The starting design is a nanobody that has no well-defined position on its target, a Novosphingobium protein containing a regulator of ribonuclease activity B domain. Every structure here, like every gain, loss or lack of effect, is a computational estimate rather than a measurement.

The target sequence, which may be one domain of the protein: MALLDENAKFLKEFAEEGLDLTQIRAVEFAHVFAEPADADAFAEAAVSEDASVDILEPEDEGDPWEVAVTYELVPTAEAITAIEEKLETLAEKHNGESDGWGIYDDE

The starting nanobody: QVKLQESGGGLVQPGESLTLSCAVSVRLLIYDYMGWYRQAPGKQREMVASISRDGSGDYLDSVKGRFTVSRDNTKNTVKLQMNSLKPEDTAIYYCNAIRYPGRVWVNYWGQGTQVTVSS

Folding the sequences together gives this model.
Amino acid sequence: MALLDENAKFLKEFAEEGLDLTQIRAVEFAHVFAEPADADAFAEAAVSEDASVDILEPEDEGDPWEVAVTYELVPTAEAITAIEEKLETLAEKHNGESDGWGIYDDE
Amino acid sequence: QVKLQESGGGLVQPGESLTLSCAVSVRLLIYDYMGWYRQAPGKQREMVASISRDGSGDYLDSVKGRFTVSRDNTKNTVKLQMNSLKPEDTAIYYCNAIRYPGRVWVNYWGQGTQVTVSS
């Protein structure tokens, strides 16, 4: 299944649960790295005026470093997929990988 | 629509106890984590207590031993028992629920309930 189709199915599921997809939402894209230097390099590269970036230290030894990139946008399948693909390519350049995305329902 | 509604907040003296309750409009079993966050004026929202689907709890260090989170899947409620309350526990407390369908997640919040511990 193409990434766009997968994301459309997840969003449909969230809408059926009652999430209002017509509002601007914080959408977070997660990425994992084995080495902190790679996480730092990715985080620096992902910084923009349109996104906030947070680096999360591993809780236990052996766990990956996480970098979360958060956008505020109307969560359409097209917008989410475009960002997910862009950040996946950037993460792979820094020896990381995508670890999914999520939506916060603040209202 | 999923609704989380908190109750049980109020004004108490240091050393007293409160029990917060969160009523959830759908079955709790669909959520991987449920819990409580708090936000004091001028501060960021912070996790206070979280409980997994299997009942494992995780706590902010400053509340360990004083606060207990529990869930009752048959009553669709999540509770936070707060003992030995301190002025620094003063905040709006929010109920939270997280669902992970595959590689994505959705995070639901209640409207909050005020807890005030007089100084």

Residues are numbered sequentially along each chain, not by an antibody convention. Each candidate is made from, and compared with, the best design so far, called the template.

## V104M and Y108A

What happens when the nanobody's CDR3 loop trades Val104 for a longer methionine and Tyr108 for a small alanine? The pair is expected to hurt. Neither design settles into a reliable pose, so contacts cannot explain the loss.

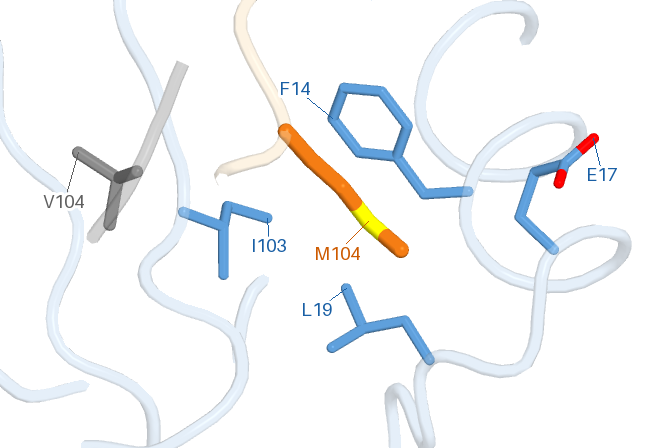
V104M near target Phe14, Glu17, Leu19 and Ile103, with the old binder overlaid on the new pose, the old side chain gray, the new one orange and target residues blue. In every panel, a dashed line is a polar contact in that particular model; the text follows the consensus of the predictions, so the two can differ.

## R103Y

How does a neutral, aromatic tyrosine compare with the positively charged Arg103 of CDR3? It underperforms in silico. This lone mutation suggests that arginine offers something useful, though the pose is too uncertain to say what.

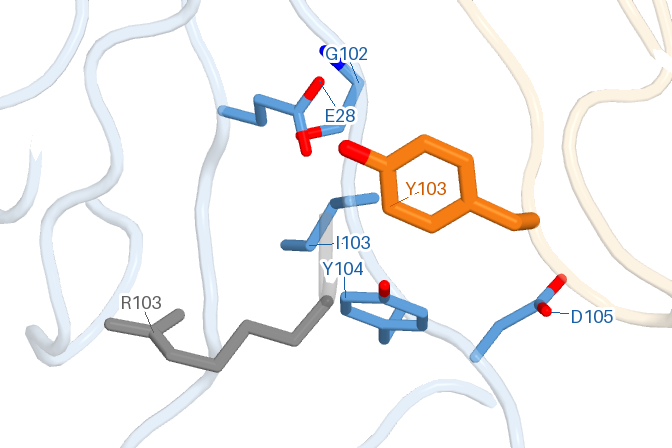
R103Y near target Glu28, Ile103, Tyr104 and Asp105, with the old binder overlaid on the new pose.

## R99N and Y108R

What if a positive charge moves along CDR3, with Arg99 becoming asparagine and Tyr108 becoming arginine? The result is a predicted loss. The nanobody's placement remains unresolved, and either mutation could be responsible.

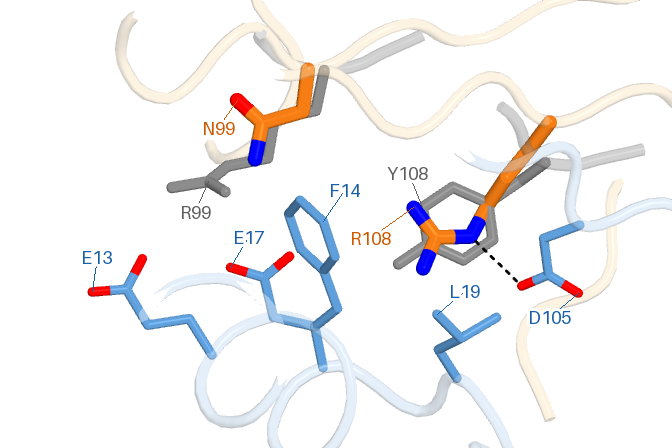
R99N and Y108R with target Glu13, Phe14, Glu17, Leu19 and Asp105.

## R99S and V104I

How does the loop fare with a small, polar serine for Arg99 and a slightly larger isoleucine for Val104? This combination is predicted to be deleterious. It removes a charge and adds bulk, but there is no dependable pose to show which matters.

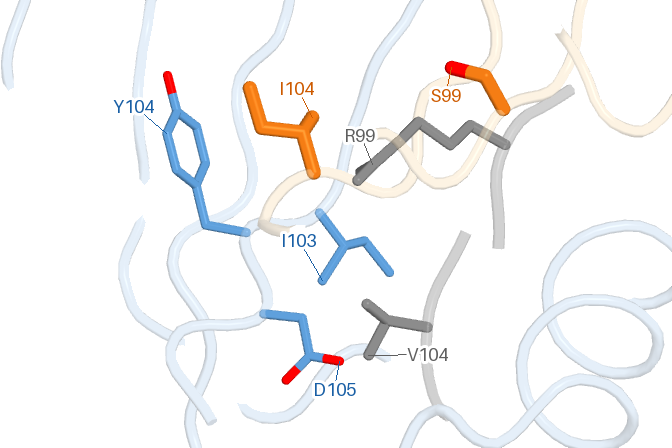
R99S and V104I near target Ile103, Tyr104 and Asp105, with the old binder overlaid on the new pose.

## V104G and V106I

What comes of turning CDR3's Val104 into glycine while enlarging Val106 to isoleucine? The change is predicted to be neutral, and the template stays. The pose is still unclear, but valine seems dispensable at 104, at least in this pairing.

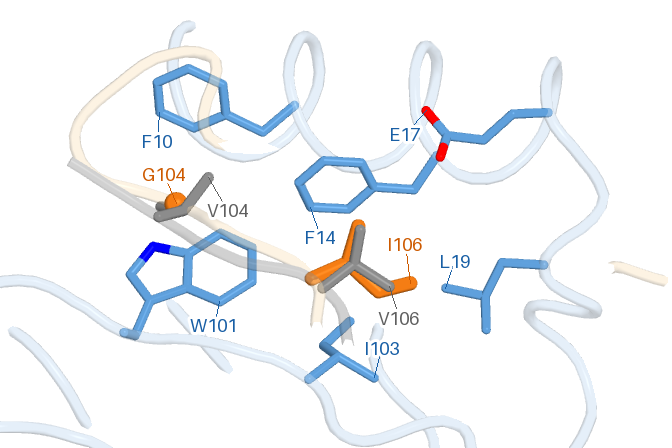
V104G and V106I with target Phe10, Phe14, Leu19, Trp101 and Ile103.

## R99H and V104F

What about two rings in CDR3, histidine for Arg99 and phenylalanine for Val104? Together they are expected to hurt. No trustworthy contacts emerge to explain why, and the starting design remains the template.

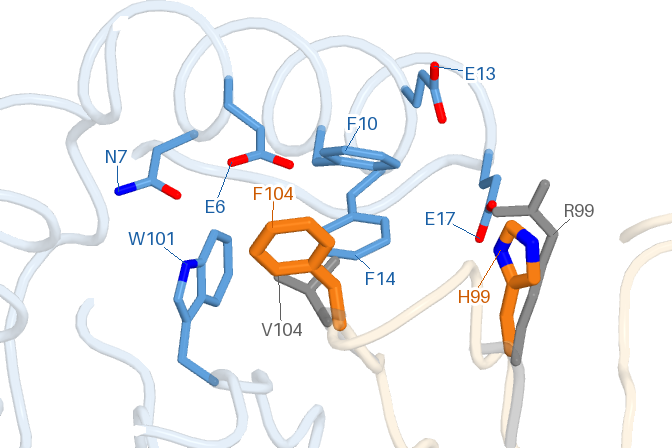
R99H and V104F with target Phe10, Glu13, Phe14, Glu17 and Trp101.

## Y100I and V104A

What follows when CDR3's Tyr100 becomes isoleucine and Val104 shrinks to alanine? The candidate outperforms the start in silico, and both mutations enter the template.

There is now a clear pose. The binder's Ala104 nestles against target Phe10, Phe14 and Trp101, while its Ile100 makes no lasting contact. A methyl group plausibly fits these aromatic rings where a branched valine would crowd them. Still, the mutations arrive together, and Y100I could contribute through the shape of the loop.

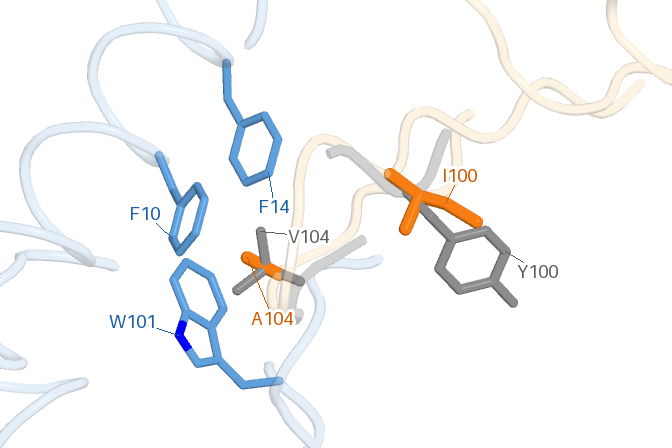
Y100I and V104A with target Phe10, Phe14 and Trp101.

## R103E and Y108D

How does the new template respond to two acids, glutamate for Arg103 and aspartate for Tyr108? The pair is predicted to be severely damaging.

In the template, Arg103 forms salt bridges with target Glu6 and Glu84, hydrogen-bonds to Asn7, lies against Phe10 and Gly100, and pairs its backbone with that of Trp101. The binder's Tyr108 rests on target Asp105. The candidate loses its defined pose, probably because both mutations bring negative charge toward acidic residues.

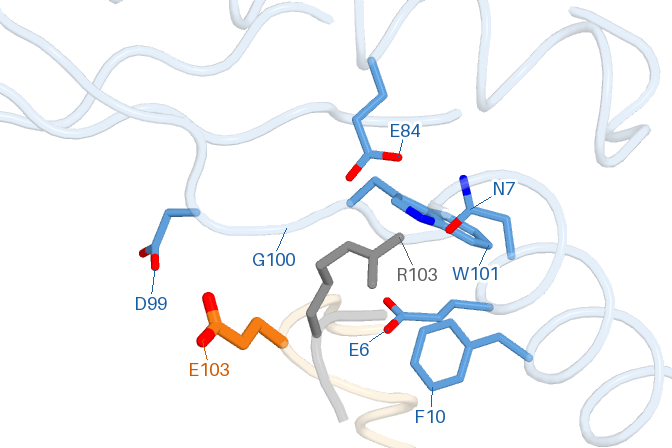
R103E overlaid on the earlier pose, near target Glu6, Asn7, Phe10, Glu84 and Trp101.

## V106N and N107D

What is the effect of a polar asparagine for Val106 and an acidic aspartate for Asn107, both in CDR3? It is a large predicted loss.

The template's Val106 sits against target Phe14, Leu19 and Ile103. Its Asn107 makes backbone hydrogen bonds with target Ile103 and Asp105 and touches Tyr104. No reliable pose survives the mutations. Burying an amide in a hydrophobic patch is a likely cost, although this pair cannot separate that from the added charge.

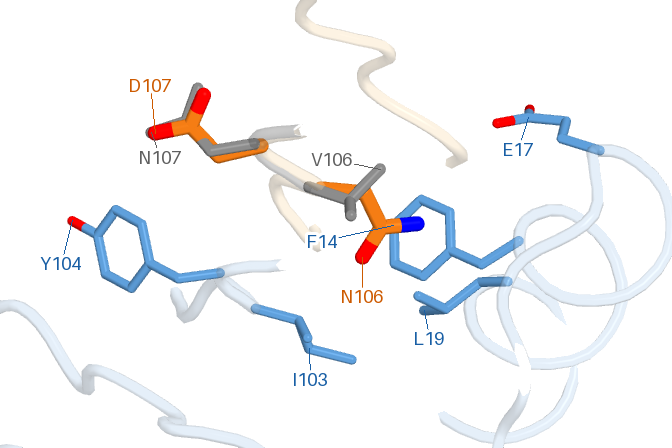
V106N and N107D overlaid on the earlier pose, near target Phe14, Leu19, Ile103 and Tyr104.

## R103D

What does aspartate do in place of the binder's Arg103, with nothing else altered? It is predicted to be deleterious, and the pose becomes uncertain. A short acid cannot replace the salt bridges to target Glu6 and Glu84, and may repel both. Since tyrosine also underperforms here in the starting design, arginine's reach and positive charge appear to matter.

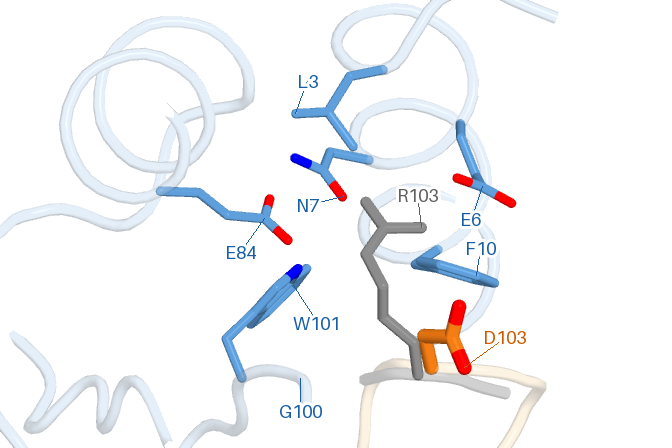
R103D with target Glu6, Asn7, Phe10, Glu84 and Trp101.

## G102D and A104H

What if two small CDR3 residues grow, Gly102 into aspartate and Ala104 into histidine? The candidate underperforms in silico.

The template's Gly102 only grazes target Phe10, while its Ala104 meets target Phe10, Phe14 and Trp101. Histidine may be too large or polar for that spot, and aspartate may restrict the loop. With no settled pose for the candidate, both ideas remain tentative.

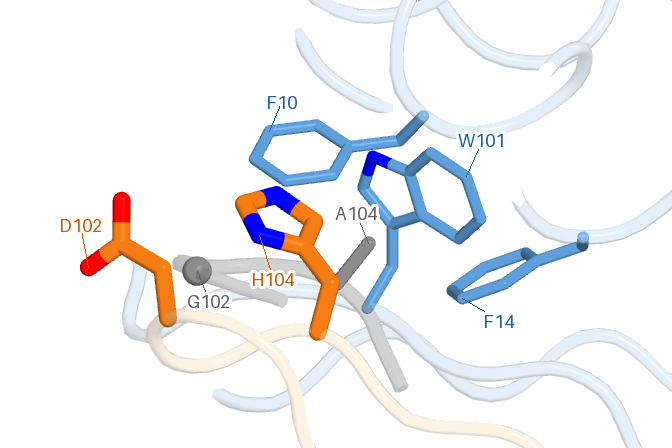
G102D and A104H with target Phe10, Phe14 and Trp101.

## P101Q

How does a flexible glutamine compare with CDR3's rigid Pro101? It brings a large predicted gain and joins the template.

Proline leans on target Phe10 and Phe14. Glutamine keeps both contacts and also reaches target Glu13, touching it and forming a hydrogen bond. Nearby, the binder's Arg99 gains contact with target Phe14. The benefit plausibly comes from supplying a hydrogen-bond donor, which proline lacks, and from letting the loop settle against the target's helix.

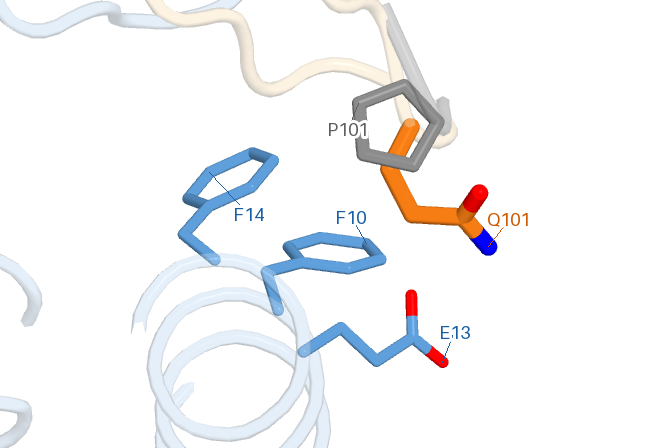
P101Q with target Phe10, Glu13 and Phe14.

## L28G and N107D

What happens when CDR1's Leu28 becomes glycine and CDR3's Asn107 becomes aspartate? The pair is predicted to be beneficial, and both mutations are carried forward.

Their own contacts do not explain it. Position 28 has no consistent target contact before or after, and the binder's Asp107 keeps the same backbone bonds and packing as asparagine. Elsewhere, the binder's Leu29 now touches target Glu17, its Gln101 hydrogen-bonds to that glutamate, and its Trp105 meets target Gly100. In exchange, binder Gln1, Ile30 and Gln101 let go of target Asp105, Glu17 and Phe10, respectively.

Neither mutation can take sole credit. However, N107D is acceptable here, which points to V106N as the likelier culprit in their earlier pairing.

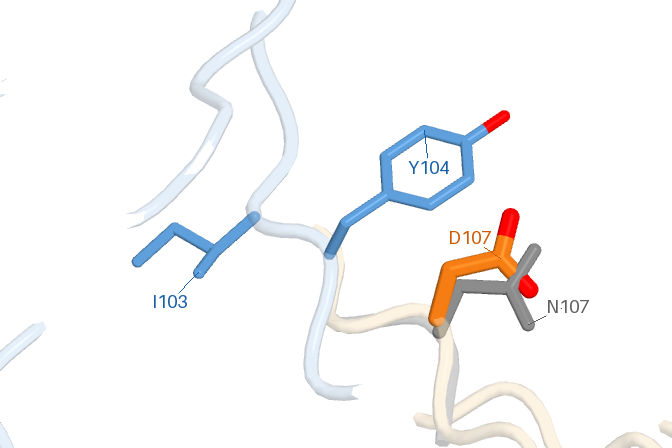
N107D with target Ile103 and Tyr104.

## R99M and G102T

How does CDR3 fare with an uncharged methionine for Arg99 and threonine for Gly102? These mutations are expected to hurt.

Methionine still touches target Glu17 but gives up arginine's salt bridge to it, along with the contact to target Phe14. The binder's Thr102 and Gln101 gain packing against target Phe10. However, its Val2 loses a backbone bond to target Gly18, and its Val106 parts from target Ile103. The new packing apparently cannot repay these losses.

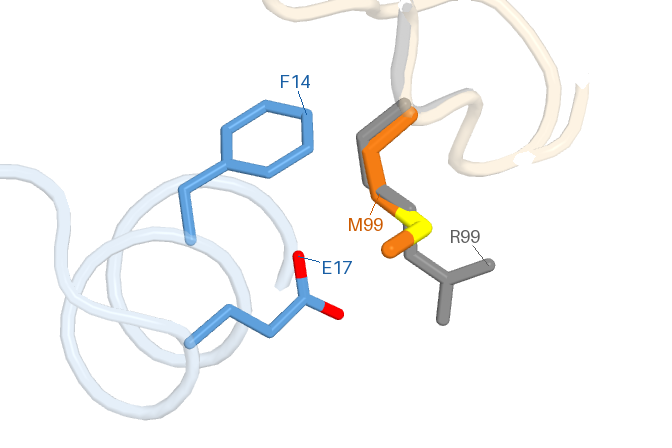
R99M with target Phe14 and Glu17.

## L29F

Does an aromatic phenylalanine in place of CDR1's Leu29 make a difference? It is predicted to be tolerated, with no clear advantage, so the template keeps leucine. Both side chains rest against target Glu17, and the ring finds no additional partner.

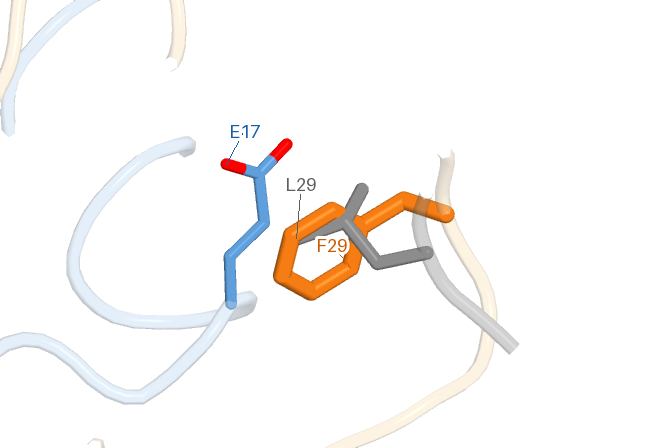
L29F with target Glu17.

## A104W and V106L

What do larger hydrophobic residues do in CDR3, with tryptophan for Ala104 and leucine for Val106? They are predicted to be strongly deleterious.

The binder's Trp104 keeps target Phe10 and Trp101 but loses Phe14, while its Leu106 keeps target Phe14 and Ile103 but loses Leu19. Although binder Trp105 picks up target Glu28, binder Val2 and Gln101 lose contacts with target Gly18 and Glu13, respectively. The extra bulk seems to push a close-fitting interface out of place.

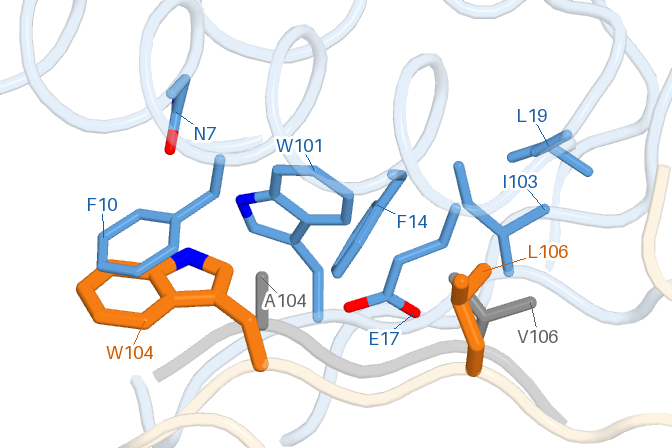
A104W and V106L with target Phe10, Phe14, Leu19, Trp101 and Ile103.

## What this target wants

The best design is the candidate that adds L28G and N107D to Y100I, V104A and P101Q. It far outperforms the start in silico and has a confidently predicted interface.

Its sequence: QVKLQESGGGLVQPGESLTLSCAVSVRGLIYDYMGWYRQAPGKQREMVASISRDGSGDYLDSVKGRFTVSRDNTKNTVKLQMNSLKPEDTAIYYCNAIRIQGRAWVDYWGQGTQVTVSS

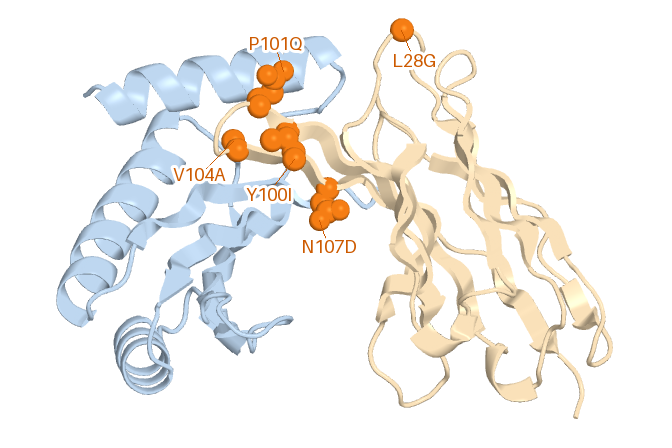
The final complex, with the target pale blue, the binder pale orange and side chains that differ from the start as orange spheres.

The predictions favor a CDR3 that runs along the target's strand while covering the adjacent helix. Binder Arg103, Trp105 and Asp107, joined by framework Trp109, make backbone hydrogen bonds along target Trp101, Ile103 and Asp105. Framework Val2 adds another to target Gly18.

Facing the target's acids, they favor positive charges and hydrogen-bond donors: binder Arg103 for target Glu6 and Glu84, and binder Arg99 and Gln101 for the patch around target Glu13 and Glu17. Single mutations support Arg103 and Gln101, whereas the case for Arg99 rests on pairs.

At the hydrophobic patch around target Phe14, they favor compact, nonpolar side chains, with alanine at binder position 104 and valine at 106. The changes to avoid are an acid at 103 and, judging from paired mutations, bulk at 104, a polar residue at 106, and the replacement of the binder's Arg99 or Tyr108.